# Substitutions in a minibinder against a methylated-DNA--[protein]-cysteine S-methyltransferase

The target was methylated-DNA--[protein]-cysteine S-methyltransferase from Pseudomonadota.

Target sequence (possibly one domain of the protein): MKVYQARLVTPFAVLGILTDHEQLTGIDFLPVEATALEPQSLFAREVCAQLQAYLADSQFRFELPLLPRGTPYQQKVWQALLKIPAGQSESYGALASQLGSAPRAIGQACGANPIPVIIPCHRVLGKDGLGGFMNHSDGGALKIKRWLLEHEHVQLRPAG

Starting minibinder sequence: SARERFQEAQEEFLEKIKEMLRKLKSGKKLSKEEKEAARRAFREMAREAENAVIPAKANEALYRELEKLLKQ

The two are predicted to dock like this:
């Protein structure tokens, strides 16, 4: 069972915050009915404060020490994601070309992202729409992705 | 539900903050009406947080952002 250092209520989800030695290791999307939890450390409080600053201003730049655990390939993809500014997007194919990889492998690494929102995997889009989000293509996960993209003013095709 | 009402009120407040920030970045001034609308939206969010038993610290950073904008 995970021990969250905070559970932050937002308009799109309850965010479970995971930390290790003042480094951010994870953000989980929890059910909307999950109990809120005040930050349990000064670092968790700073993480929540920056998340709220981002909610207020999509151009807010996160300044947090991150420790996303994963394979060297996953780390390479996540580092590339961090370079995509709010308000912009990339295709899976374009990232694959940049990294000498394949679109499906990029999608798998995006879905394995342990720190969504801050590592902006939501800014990677499919050719004909949103694509997946956090290893899901269902309505709940895609609603979160759409919320984040709208918050950042990324122009999206109308659902059709 | 009480949680959903808080989330809706939170989103409404965030929309006010985002609009105020957009205006300031474009070089425009905030009107008294805009500032008062943001104050009302924050009060409603705070009221809904109490109804949903959301800890006070859940809104602390947003309150500080509002204070900065009200001084503009």
């Amino acid at each position: 069972m995970k021990v969250y250092q905070a559970r932050l209520v937002t308009p799109f989800a309850v965010l479970g915050i995971l930390t290790d030695h003042e480094q951010l290791t994870g953000i989980d999307f929890l059910p909307v009915e999950a109990t809120a939890l005040e930050p349990q450390s000064l670092f968790a409080r700073e993480v929540c404060a920056q998340l709220q600053a981002y909610l207020a201003d999509s151009q807010f730049r996160f300044e947090l020490p991150l420790l996303p655990r994963g394979t060297p390939y996953q780390q390479k993809v996540w580092q590339a994601l961090l370079k995509i500014p709010a308000g912009q997007s990339e295709s899976y194919g374009a990232l694959a070309s940049q990294l000498g990889s394949a679109p499906r492998a990029i999608g798998q690494a995006c879905g394995a992202n342990p720190i969504p929102v801050i590592i902006p995997c939501h800014r990677v889009l499919g050719k004909d729409g949103l694509g997946g989000f956090m290893n899901h293509s269902d309505g709940g996960a895609l609603k979160i992705k759409r919320w984040l993209l709208e918050h950042e003013h990324v122009q999206l095709r109308p659902a059709g | 539900s009480a949680r959903e009402r808080f989330q809706e009120a939170q989103e409404e407040f965030l929309e006010k903050i985002k609009e105020m920030l957009r205006k300031l970045k474009s070089g425009k001034k905030l009107s008294k009406e805009e500032k008062e609308a943001a104050r009302r939206a924050f009060r409603e969010m705070a009221r809904e947080a109490e109804n949903a038993v959301i800890p006070a610290k859940a809104n602390e950073a947003l309150y500080r952002e509002l204070e900065k904008l009200l001084k503009q």

All structures and binding outcomes were computed rather than measured.

## Helix 1 and the loop before helix 3

Predicted binding to the target rose sharply with the binder substitution E11->F. In helix 1, the glutamate had rested against target P11 and formed a hydrogen bond with target W147. The phenylalanine gave up that bond and packed against both residues. Proline and tryptophan offer largely nonpolar ring surfaces, which probably suited an aromatic partner better than a charged one. This candidate became the running best.

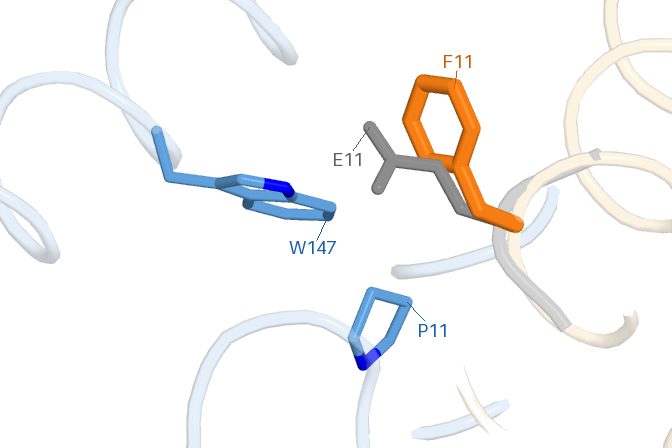
Binder substitution E11->F beside target P11 and W147, with the old side chain in gray, the new one in orange and target residues in blue. Only one of the repeated predictions is pictured each time, with dashes for its possible hydrogen bonds; only those that persist from model to model count as bonds in the text.

The binder was next changed by F6->Y, and a large impairment of modelled binding followed. Either ring lay against target V9, so the local contact did not explain the cost of the added hydroxyl. Farther along helix 1, binder F11 lost its packing with target W147, as did binder K18 with target A56, which may indicate a shift in how the helix sat. The running best was unchanged.

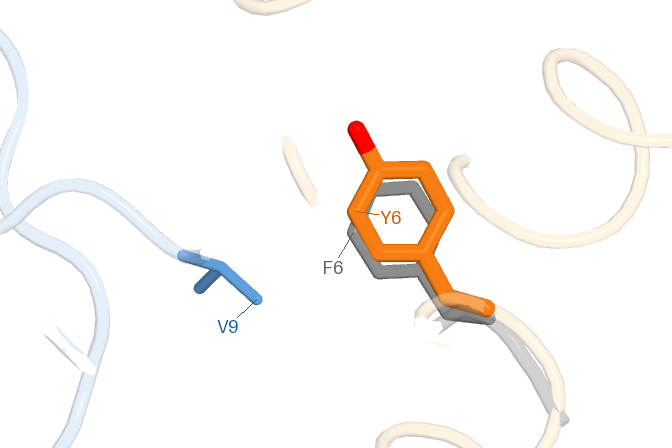
Binder substitution F6->Y beside target V9.

Computed binding after P55->E was much weaker. The proline, in the binder loop preceding helix 3, had packed against target E38, whereas the variant could not be placed reliably on the target. Repulsion between the glutamates and the loss of proline's backbone rigidity were both plausible causes. Proline was retained.

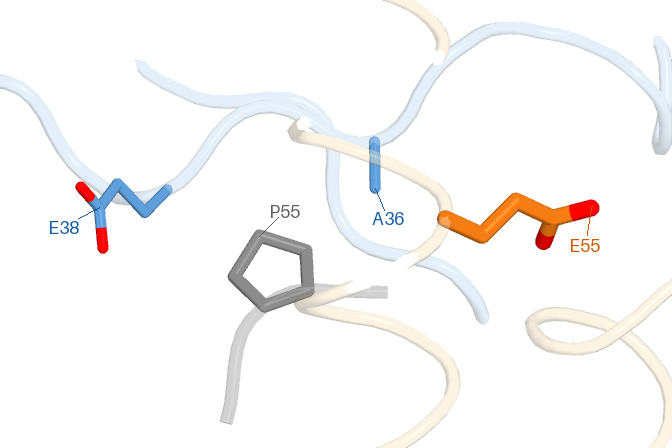
Binder substitution P55->E, overlaid on the earlier design's pose, with target A36 and E38.

As for R3->I/F6->Y, the binder was predicted to bind worse. Binder R3 had packed against target V9 and hydrogen-bonded to the backbone of target V32 and A34. Isoleucine, whose side chain cannot donate a hydrogen bond, only grazed target V9 and V32. Binder Y6 stayed against target V9, and binder K18 again lost contact with target A56. The missing backbone bonds may have contributed, but R3->I was not tested alone. Neither substitution was kept.

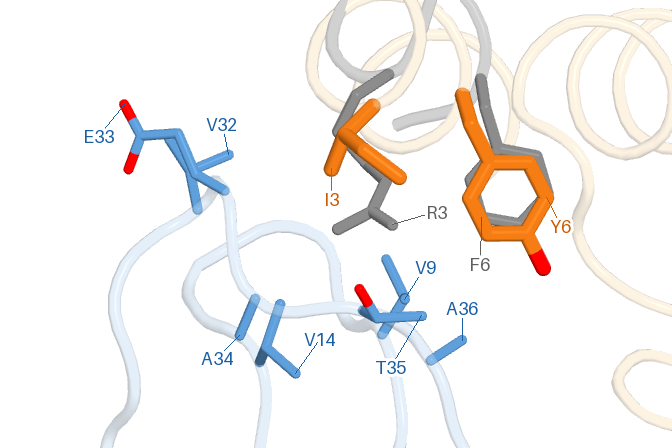
Binder substitutions R3->I/F6->Y with target V9, V14 and the loop from V32 to A36.

As a variant of the running best, L14->Y was a much weaker binder in the predictions. The leucine, midway along helix 1, had sat among target P11, L55 and A56, and no dependable bound arrangement emerged with tyrosine. This nonpolar patch may have had too little room for a longer, rigid side chain with a polar tip. Leucine stayed.

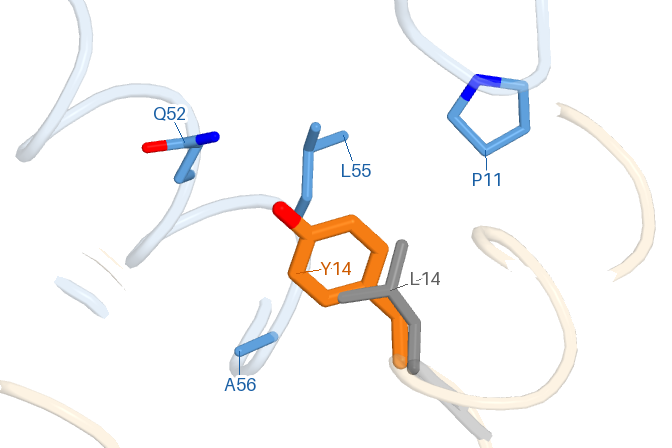
Binder substitution L14->Y with target P11, Q52, L55 and A56.

## Helices 2 and 3 and the contact face of helix 1

For N51->R/K57->S, the predicted outcome was a gain of affinity. Binder position 51, in helix 2, made no persistent target contact with either side chain. In helix 3, the lysine had only brushed target E38, whereas serine packed against it, and binder E65 gained contact with target A53 and A56. A shorter residue may have let helix 3 settle closer, although the effects of the two substitutions were not separated. Both entered the running best, joining E11->F.

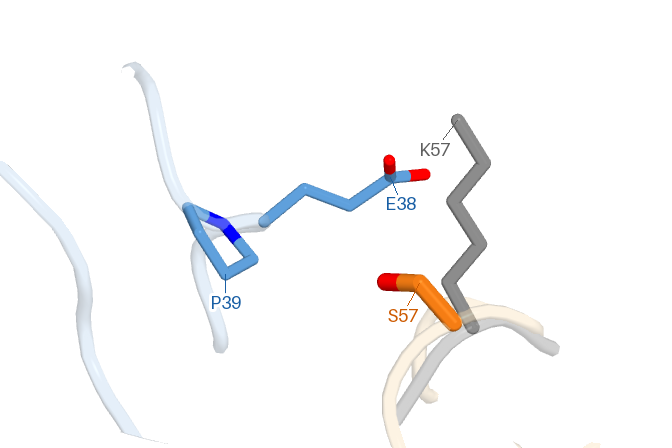
Binder substitution K57->S with target E38 and P39.

Given F6->Y/K18->R, expected binding stayed about level. Binder K18 had packed against target A56 and H151 and hydrogen-bonded to the histidine, whereas arginine bonded to the backbone of target L55 instead. Binder Y6 kept the contact with target V9, and binder S57 gained a hydrogen bond to target E38. The level result could have concealed opposing effects, so it did not establish that arginine was equivalent to lysine. The pair was not carried forward.

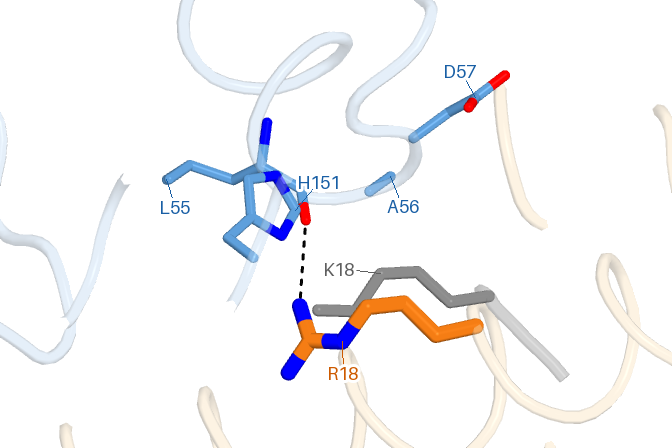
Binder substitution K18->R with target L55, A56, D57 and H151.

Changing the binder by L14->K severely impaired predicted binding. Leucine's packing against target P11, L55 and A56 gave way to a complex of uncertain geometry. Lysine would bring a charge into a nonpolar site, where shedding its surrounding water is costly. Together with the tyrosine result, this suggested a need for a compact, nonpolar side chain, and leucine was again retained.

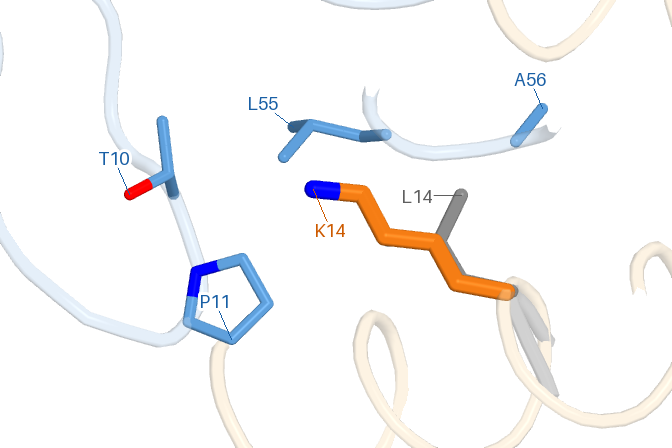
Binder substitution L14->K, overlaid on the earlier design's pose, with target T10, P11, L55 and A56.

After L62->R, modelled binding was far weaker. Both side chains packed against target Q52 from helix 3, but with arginine the neighboring binder residue A61 lost contact with target A49. A long, charged side chain may have disturbed the seating of the helix, although so modest a contact change did not account for the size of the loss. The substitution was dropped.

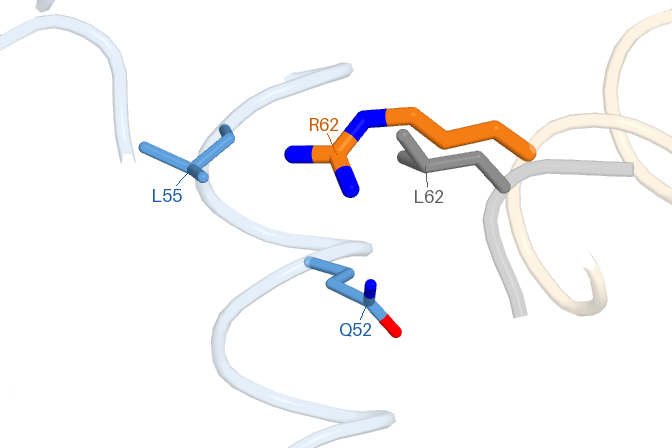
Binder substitution L62->R with target Q52 and L55.

With F6->Y alone, now in the running best that carried N51->R/K57->S, the binder was predicted to bind better. The ring packed against target V9 as before, and the differences lay around the start of helix 3. Binder P55 gained packing with target L37, while the backbone of binder A56 and binder residue S57 each formed a hydrogen bond with target E38. Binder A61 lost contact with target A49.

The same substitution had been strongly unfavorable before N51->R/K57->S, so its predicted effect depended on that pair. One possible reading was that tyrosine encouraged a seating that paid off once binder S57 was available to engage target E38. This candidate became the running best.

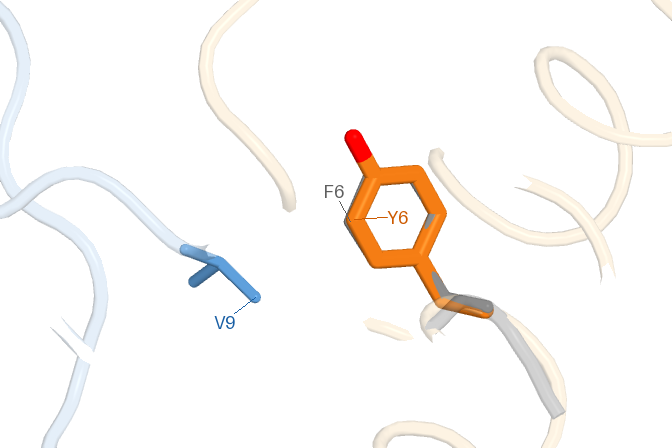
Binder substitution F6->Y next to target V9.

## Polar positions along helices 1 and 3

The R22->E variant was computed to be about as effective a binder as the running best. The arginine, late in helix 1, had made only marginal contact with target H153, and glutamate found no lasting partner. The backbone hydrogen bond from binder A56 to target E38 was also lost. Tolerance of a charge reversal suggested that binder position 22 was peripheral. The substitution was not adopted.

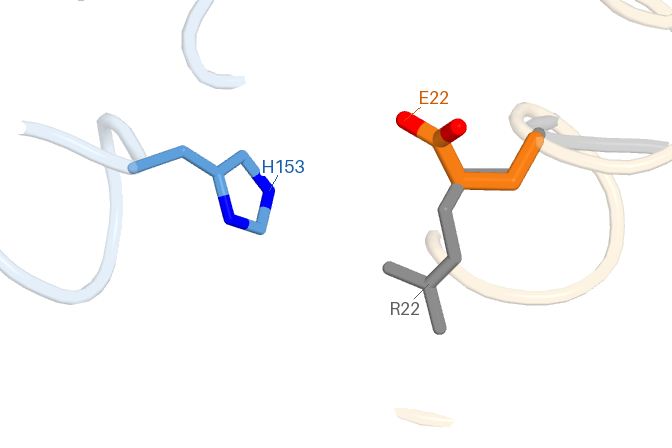
Binder substitution R22->E with target H153.

For R3->Y, the prediction was a large loss of affinity. Arginine had lain against target V9 while bonding to the backbone of target V32 and A34, but the tyrosine variant had no well-defined placement. A rigid aromatic ring was probably a poor substitute for a flexible hydrogen-bond donor beside this target loop. Arginine was kept.

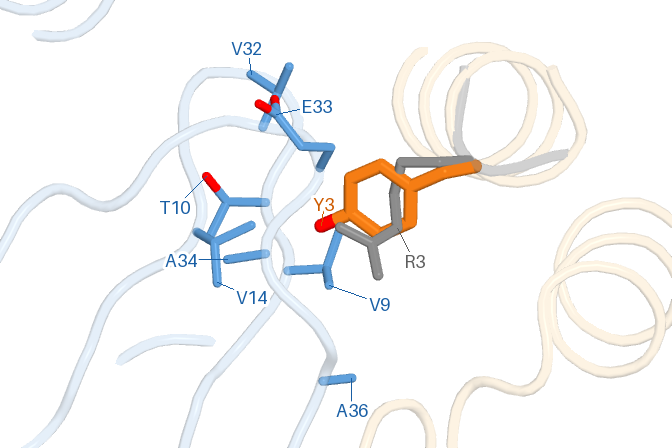
Binder substitution R3->Y, overlaid on the earlier design's pose, with target residues including V9, V32 and A34.

Modelled binding dropped steeply with K18->Y. The lysine had both packed against and hydrogen-bonded to target H151, and the variant's position on the target was too uncertain for contacts to be assigned. Tyrosine removed the positive charge and added a bulky ring, either of which could have been unsuitable here. The running best kept its lysine.

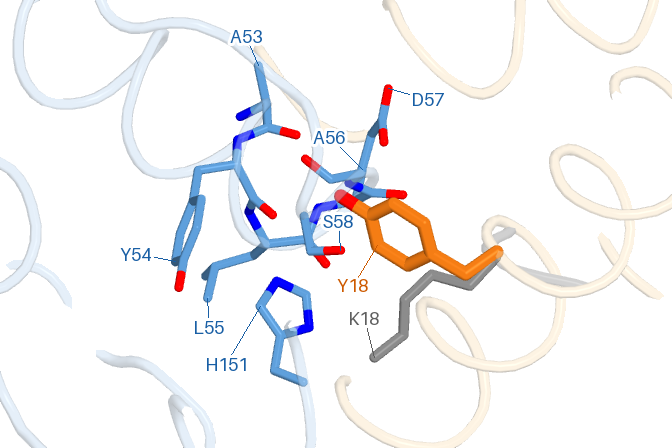
Binder substitution K18->Y, overlaid on the earlier design's pose, with target A53 to S58 and H151.

The binder was then changed by Q10->T/S57->H, which greatly impaired computed binding. Binder Q10 had hydrogen-bonded to the backbone of target V9 and packed against target T10 and P11, whereas the shorter threonine kept only the proline contact. At binder position 57, histidine exchanged serine's bond to target E38 for packing against target P39 and R45 and a hydrogen bond to the latter.

Elsewhere, binder Q7 gained contact with target P11, and binder A56 lost its backbone bond to target E38. The new contacts apparently did not compensate for those lost, although neither substitution could be blamed individually. Both were discarded.

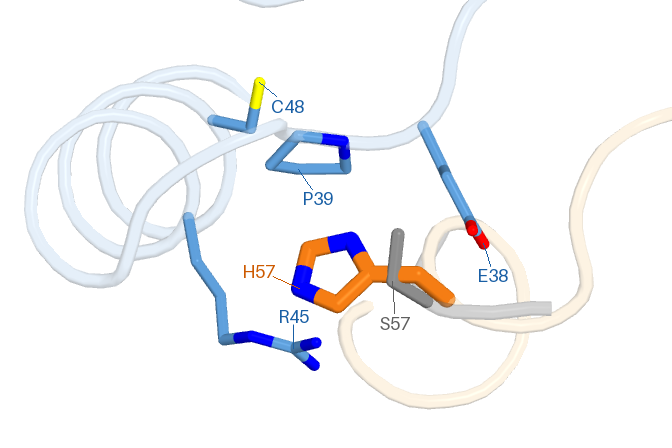
Binder substitution S57->H with target E38, P39, R45 and C48.

Predicted binding after Q10->E was much weaker. Glutamate is nearly the same shape as glutamine, yet no reliable complex replaced the one in which binder Q10 had engaged target V9, T10 and P11. If the amide had donated its hydrogen bond to the backbone carbonyl of target V9, a carboxylate could not have done so, and its charge might also have been partly buried. Glutamine remained.

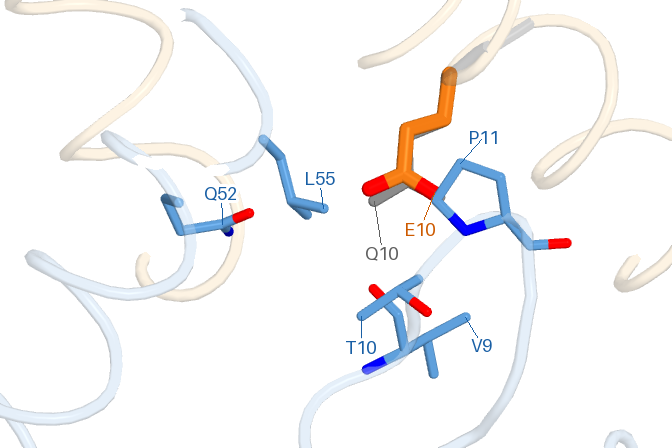
Binder substitution Q10->E, overlaid on the earlier design's pose, with target V9, T10, P11, Q52 and L55.

As for R3->N/A56->N, the binder was expected to bind far worse. Binder N3 preserved hydrogen bonding to the backbone of target V32 and A34 but lacked arginine's packing against target V9. Binder N56 only skimmed target E38, to which the alanine's backbone had bonded. Packing was also lost between binder F11 and target W147, and between binder P55 and target L37. Keeping the hydrogen bonds at binder position 3 was thus insufficient in this pair, although either substitution could have caused the decline. Neither was retained.

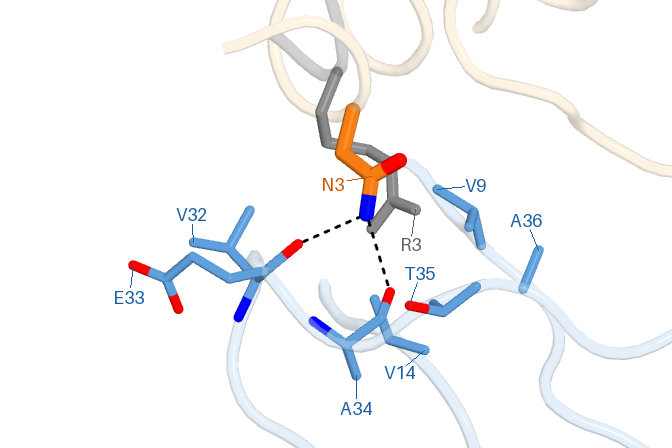
Binder substitution R3->N with target V9, V14 and the loop from V32 to A36.

Relative to the running best, K18->T/E65->D was a far weaker binder in the predictions. Binder K18 had engaged target H151, and binder E65 had packed against target A53 and A56, but the variant yielded no trustworthy binding geometry. Both replacements were shorter and may have failed to reach these partners, though their separate effects were unknown. The pair was rejected.

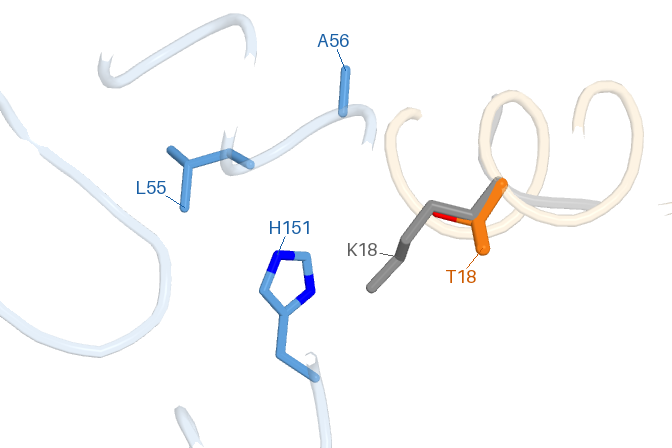
Binder substitution K18->T, overlaid on the earlier design's pose, with target L55, A56 and H151.

## The whole interface

The best design overall carried F6->Y/E11->F/N51->R/K57->S. It was predicted to bind far better than the starting design, and its interface was modelled with confidence.

Final minibinder sequence: SARERYQEAQFEFLEKIKEMLRKLKSGKKLSKEEKEAARRAFREMAREAERAVIPASANEALYRELEKLLKQ

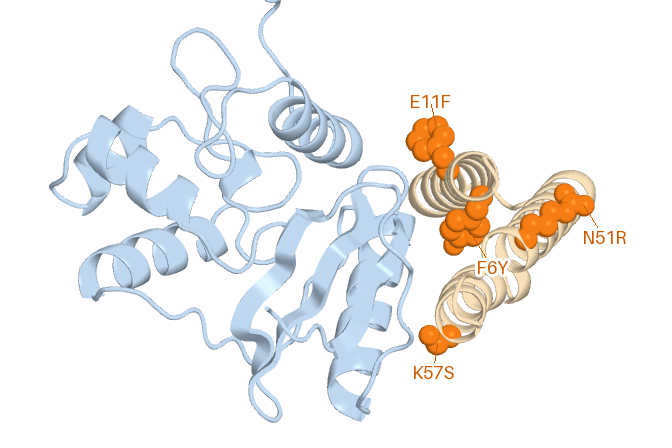
The final complex, with the target in pale blue, the binder in pale orange and side chains that differ from the start as orange spheres.

The predictions favored a nonpolar center on binder helix 1, with phenylalanine at position 11 against target P11 and W147, and leucine at position 14 among target P11, L55 and A56. Around it, they favored long polar side chains that combined packing with hydrogen bonding: binder R3 at target V9 and the V32/A34 backbone, binder Q10 along target V9 to P11, and binder K18 at target H151. Binder Q7 bonded to the backbone of target T10 and binder K25 formed a salt bridge with target D57, but neither was varied.

Near target E38, the preferred binder residues were compact ones, P55, A56 and S57, although the evidence for the last two came from paired substitutions and the serine arrived with binder R51. Along helix 3, binder L62 lay against target Q52, and binder E65 against target A53 and A56. Binder position 6 presented an aromatic ring to target V9, with tyrosine favored over phenylalanine only alongside N51->R/K57->S.

The predictions argued against introducing glutamate at binder positions 10 and 55, a positive charge at 14 and 62, or tyrosine at 3, 14 and 18. Every paired substitution that shortened binder R3, Q10 or K18 was also disfavored.